# A helical minibinder against a MarR family regulator

The target was a MarR family winged helix-turn-helix transcriptional regulator from Alphaproteobacteria. Its site was a largely helical surface, with a hydrophobic patch bordered by acidic side chains.

Target sequence: MTELSSTDAASYRQVTDICKAPDMSNEQAASRIGDPYATIGFALKQAQQALRTRLDFGLREIGLTTSQYAVLASLEAETGASNAVLARRAFVTPQSMQAILVGLERAGFIARTAHPEHRRVQRTELTASGRGVLEMASGIVADAEARVRNAAAPLDTLEVTAMLLRLAKALR

Starting binder, 84 residues: SSEEERRREEELERLIRRFVRLMKRFYRFRREGGPGNREAMKRLMAEAKKVLKRMKKVAKGNKELQKQTKVYARIFKVQEKKLQ

Folding the sequences together gives this model.
Amino acid sequence: MTELSSTDAASYRQVTDICKAPDMSNEQAASRIGDPYATIGFALKQAQQALRTRLDFGLREIGLTTSQYAVLASLEAETGASNAVLARRAFVTPQSMQAILVGLERAGFIARTAHPEHRRVQRTELTASGRGVLEMASGIVADAEARVRNAAAPLDTLEVTAMLLRLAKALR
Amino acid sequence: SSEEERRREEELERLIRRFVRLMKRFYRFRREGGPGNREAMKRLMAEAKKVLKRMKKVAKGNKELQKQTKVYARIFKVQEKKLQ
């Protein structure tokens, strides 16, 4: 007894309908979602996963995770940023952020001191070592961004970026 | 003295910047490829090794500076192995 796999691309044709009209209307474009792998959503997932994989491998060569890079980059942009701000920018939970900060402090990339006005709040600042490794990481990120630009040519990646940000806002 | 320790910290920071500049040039050559790039990369790694040795001397006897130096030593070692 052989059972069909739900992940088998051939078997997904159980609703196969020769419904592709010879119609060139924009209304018919929406009906072409018979192949889930041709959607913009799947394309976005593929691109994001490929970029993440490249960044993970590149940053690993200098001893950083992608989350550690995001935290260091956020601190360069805003010295003394709160843990809550850092967590949002790094796309991690507050619990995960605490673990990241401990690791960065242990590595000597950051220093945490008491806030001068609010003793229970800690300020987090980059060390010289942290600035050095961040500069190297930024080069790795820039190389990945250049590869994206080359693949997108002749499209203007500033326009692509703006479009992706509009999508993110619309889908919240 | 505290002045001596401050001078050591400043010297280590200068050495870190030099190390980073050498490694950024190393990565550029590796990315671009081309004839002669392997020799340029070997020369840059040799210079980076000299800087790393100076960093270790400056950090000697100071656990915080040694911790920072170990990070860069690890980075160097990873890239040295990949060059071979």

Every structure and every effect on binding described here was predicted by computation, not measured.

The binder initially laid helices 1 and 3 across target residues I62, F109 and M136. Around this patch, it formed salt bridges to the target's E61, R131, E135 and D143. Each mutant was compared with the incumbent, the best design up to that point.

## Helix 1 and the acidic rim

With V20K+K24H, predicted affinity fell sharply. The binder's V20 had rested against target G132, E135 and M136, while its K24 had paired with target E135. The mutant could not be placed reliably, so its contacts were unknown. Burying a charge in place of valine may have been costly, as may losing the salt bridge.

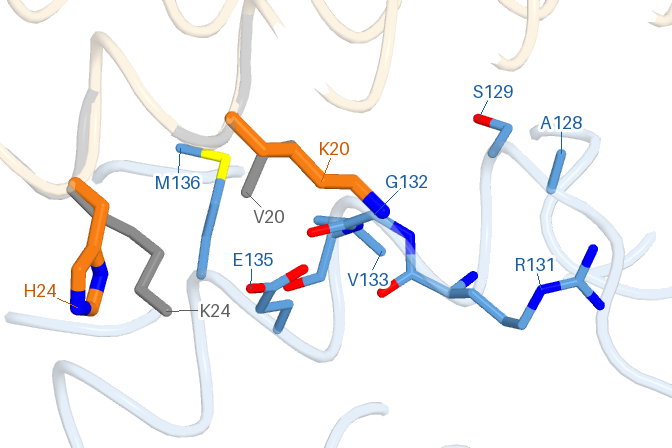
V20K+K24H is overlaid on the earlier pose near target G132, E135 and M136, with old side chains gray, new ones orange and target residues blue. In every panel, a dashed line is a polar contact in that particular model; the discussion ignores those that don't recur across predictions.

Y27F+R31K raised predicted affinity and became the incumbent. Without its hydroxyl, the binder's ring at 27 kept target I62 but left target M136, which binder Y72 now reached. Lysine at 31 preserved the salt bridge to target D143. Phenylalanine may have suited the nonpolar patch better, although neither swap was tested alone.

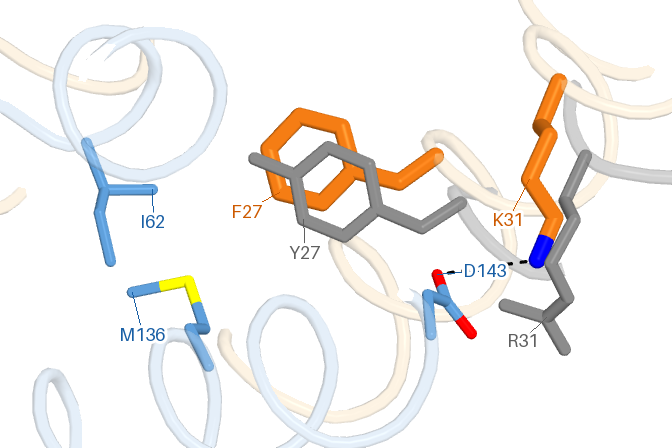
Y27F+R31K is shown with target I62, M136 and D143.

Predicted affinity dropped steeply with K24H+K31N. The binder's lysines had formed salt bridges to target E135 and D143, whereas histidine only grazed target G139 and asparagine scarcely reached D143. These shorter, largely uncharged side chains were probably poor partners for the acidic rim.

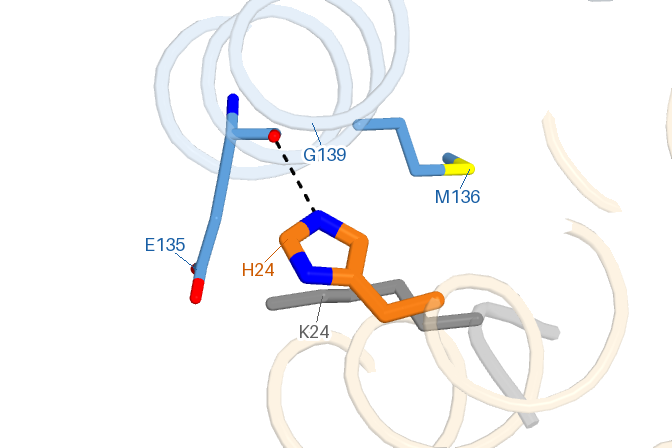
K24H is shown beside target E135, M136 and G139.

## The edges of the site and helix 3

E13A+V78K lifted predicted affinity, and both swaps were carried forward. Alanine gave up a salt bridge to target R131 and only brushed target A128. At binder position 78, where valine had made no lasting contact, lysine hydrogen-bonded to the backbone of target R60, despite that residue's positive charge. The new bond may have outweighed both the repulsion and the lost bridge.

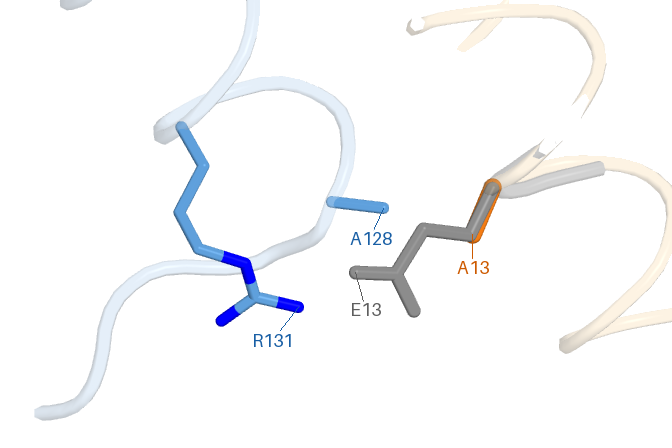
E13A is shown with target A128 and R131.

K31E+Q79E left predicted affinity about level and was not adopted. The binder lost its bridge to target D143, and position 79 traded hydrogen bonds with target E61 for a like-charge encounter. Binder K78 replaced R30 as the salt-bridge partner of that glutamate, perhaps offsetting the losses.

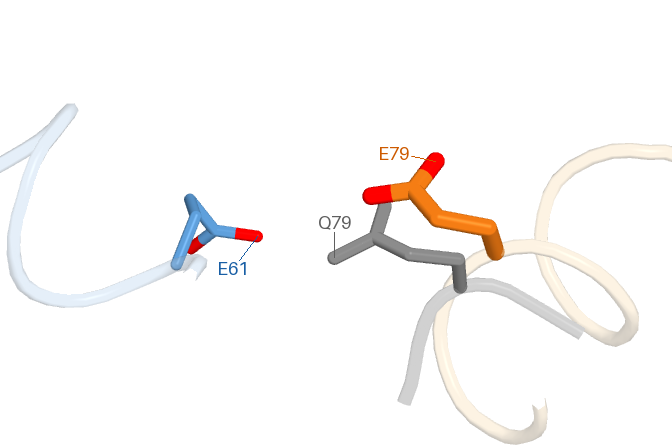
Q79E is shown next to target E61.

Predicted affinity hardly moved with K67R+Y72F, so the incumbent stayed. Arginine kept lysine's contact with target G108 and added A107. Phenylalanine lost tyrosine's hydrogen bonds to the target backbone at S129 and V133 but still lay against target S129, G132 and M136, suggesting that the ring mattered more than its hydroxyl.

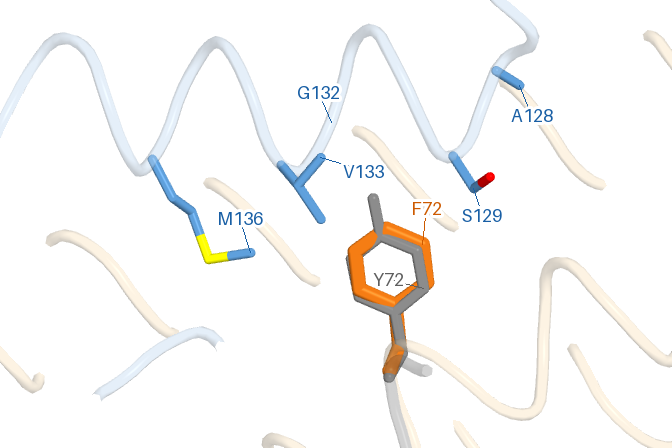
Y72F is shown among target S129, G132, V133 and M136.

I75D+Q79R brought a large fall in predicted affinity. Binder I75 had covered target I62, and binder Q79 had hydrogen-bonded to target E61. No dependable bound arrangement emerged for the mutant. Stripping water from an aspartate beside a hydrophobic residue is expensive, which offered a plausible cause, though the arginine may have contributed.

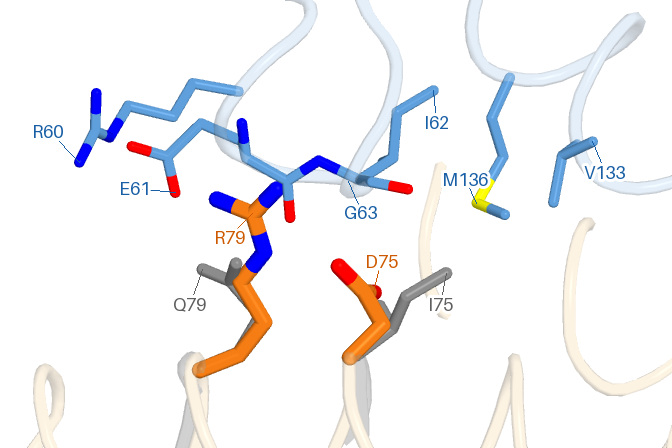
I75D+Q79R is superimposed on the earlier pose near target E61, I62 and M136.

## Both helices around the hydrophobic patch

For V20I+E64R, predicted affinity fell a long way. Isoleucine met the same target residues as valine had: G132, E135 and M136. Arginine lost glutamate's faint contact with target T127. Elsewhere, binder F27 shifted from target I62 to M136, and binder Y72 lost that methionine. The extra bulk at 20 may have disturbed a close fit, but the contacts did not settle the cause.

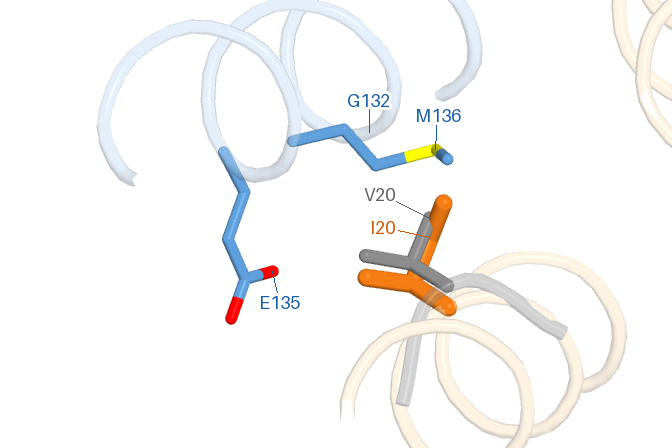
V20I is shown against target G132, E135 and M136.

R30N+Y72F made no appreciable difference to predicted affinity and was set aside. Asparagine abandoned arginine's salt bridge to target E61, while phenylalanine again kept the ring's packing without the hydrogen bonds. Both kinds of polar contact appeared dispensable here, perhaps because water could satisfy the same groups.

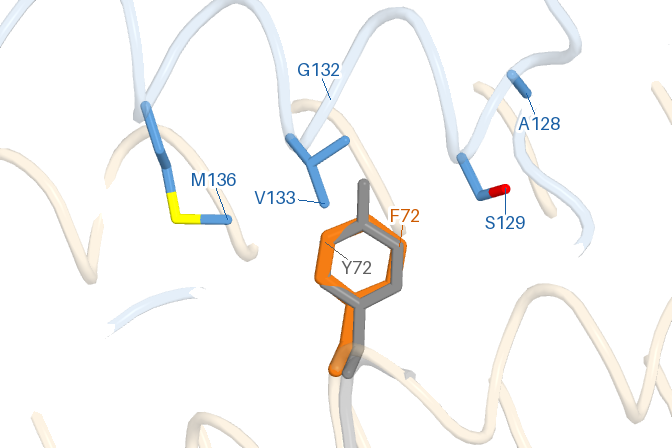
Y72F is drawn with target S129, G132, V133 and M136.

A13I+F27Y sent predicted affinity far below the incumbent's. Isoleucine made fuller contact with target A128 than alanine had, while the restored tyrosine moved from target I62 to M136. Binder Q68 and Q79 each lost a hydrogen bond to the target backbone, suggesting that the changes on helix 1 had also unsettled helix 3.

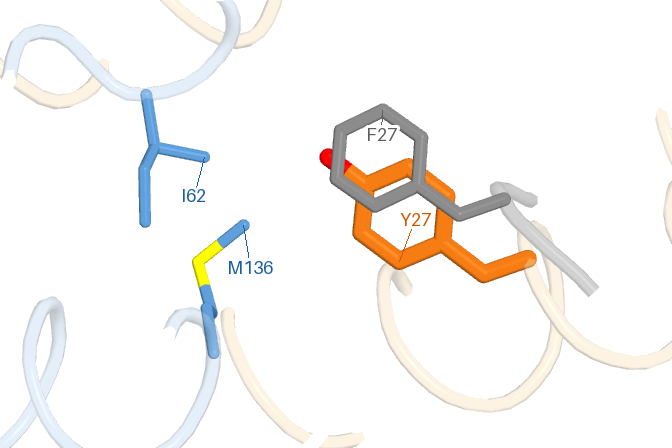
F27Y is shown with target I62 and M136.

Predicted affinity fell with K24Q+K31L. Glutamine still lay against target E135 and hydrogen-bonded to its backbone, and leucine leaned on target D143, but both lysine salt bridges were gone. Touching these acidic residues apparently did not replace complementing their charge.

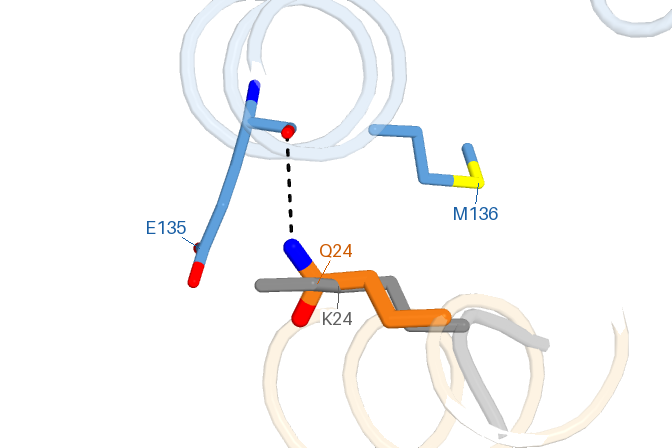
K24Q is shown beside target E135 and M136.

K24I+Q68N also lowered predicted affinity. Isoleucine contacted target E135 and M136 but could not form lysine's salt bridge. Asparagine, one carbon shorter than glutamine, stayed against target S129 without the former hydrogen bonds. Either loss could have accounted for the decline.

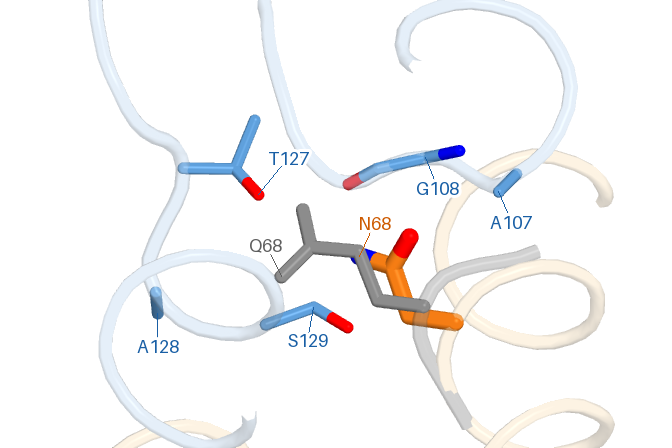
Q68N is shown near target G108, T127, A128 and S129.

With Y72F+Q79E, predicted affinity held roughly steady, and the incumbent remained. The swaps removed hydrogen bonds to target S129, V133 and E61 and put a negative charge near that glutamate. Binder Q68 gained contact with target T127 and a hydrogen bond to the backbone of target A128, which may have compensated.

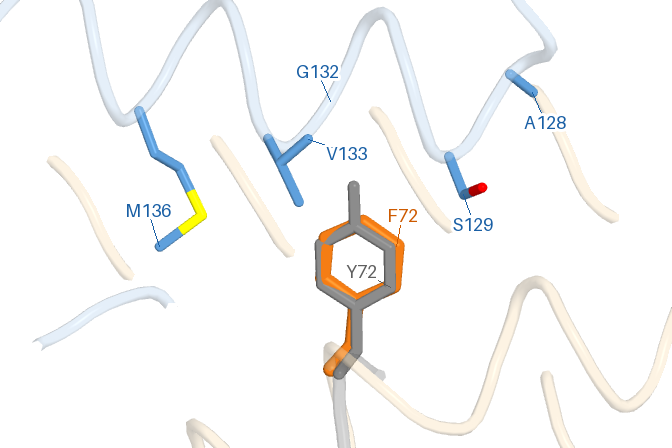
Y72F appears alongside target S129, G132, V133 and M136.

## The central patch and its neighbouring loops

Predicted affinity rose with M23W+Q68W, making this mutant the incumbent. Methionine at binder position 23 had only skimmed target M136, whereas tryptophan spanned target I62, M136 and I140. At 68, tryptophan extended glutamine's contact with target S129 to G108, T127 and A128, and its backbone still hydrogen-bonded to S129. The broad rings probably covered underused surface, though their contributions could not be separated.

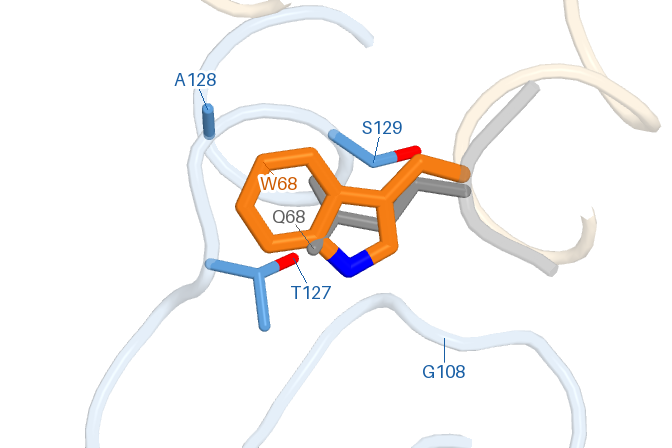
Q68W is shown with target G108, T127, A128 and S129.

V20I+V71M reduced predicted affinity. Isoleucine again kept valine's partners, and methionine added target A107 to the existing contact with target F109. However, binder I16 lost target A128, binder F19 lost target M136, and binder W68 exchanged its hydrogen bond to target S129 for one to G108. The larger side chains may have nudged the helices out of position.

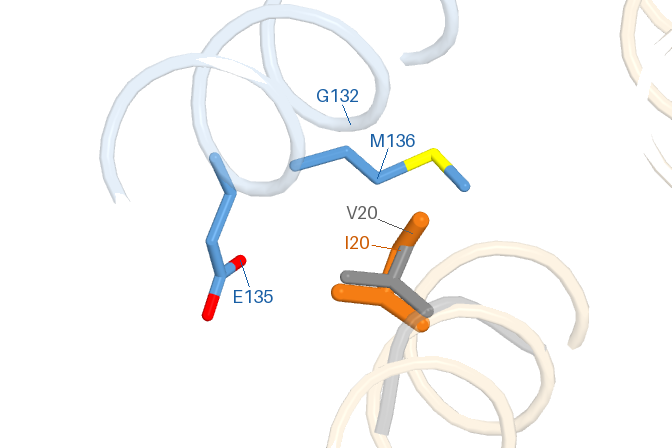
V20I is drawn beside target G132, E135 and M136.

After V20W+K67E, predicted affinity plunged. Binder V20 had sat against target G132, E135 and M136, and binder K67 against target G108, but the mutant's placement was too uncertain to assign contacts. Tryptophan was probably too large for valine's space, although the charge reversal could also have hurt.

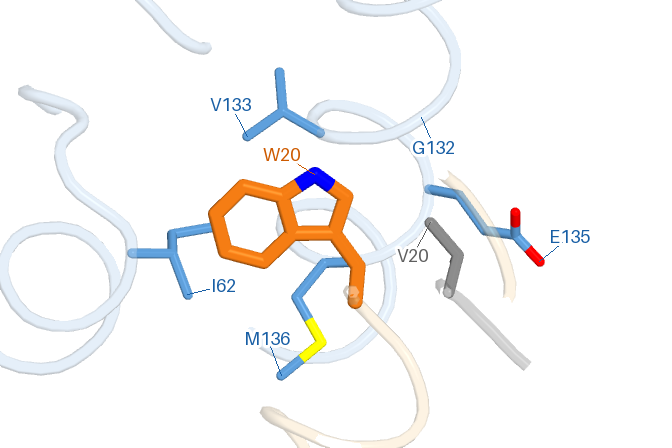
V20W is laid onto the earlier pose near target G132, E135 and M136.

## The interface as a whole

The best design overall carried E13A+M23W+Y27F+R31K+Q68W+V78K. Its predicted affinity was far above that of the starting binder, and its interface was modelled with confidence.

Final sequence: SSEEERRREEELARLIRRFVRLWKRFFRFRKEGGPGNREAMKRLMAEAKKVLKRMKKVAKGNKELQKWTKVYARIFKKQEKKLQ

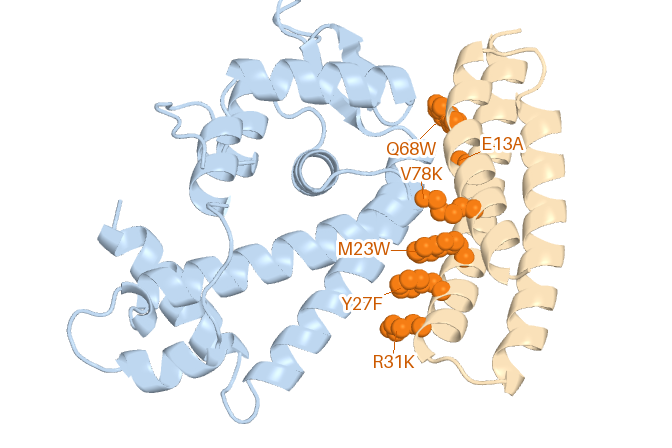
The final complex is shown with the target pale blue, the binder pale orange and side chains that differ from the start as orange spheres.

The predictions favored broad nonpolar coverage of the target's I62 and M136, supplied by binder W23 and I75 with help from F19. They also favored a large ring at binder position 68, beside target G108 and T127, though it was only tested together with W23. At binder position 72, either tyrosine or phenylalanine served. Phenylalanine at 27 and alanine at 13 each belonged to an improving pair.

Around the rim, the predictions favored binder lysines at 24, facing target E135, and at 78, reaching the backbone of target R60. The salt bridges from binder positions 30 and 31 seemed more expendable.

The changes to avoid, as inferred from paired swaps, were placing an acid at binder position 75, removing the positive charge at 24, and enlarging V20. Every mutant that replaced this valine lost predicted affinity, even with isoleucine, suggesting that the surface over target G132 called for a compact hydrophobic side chain.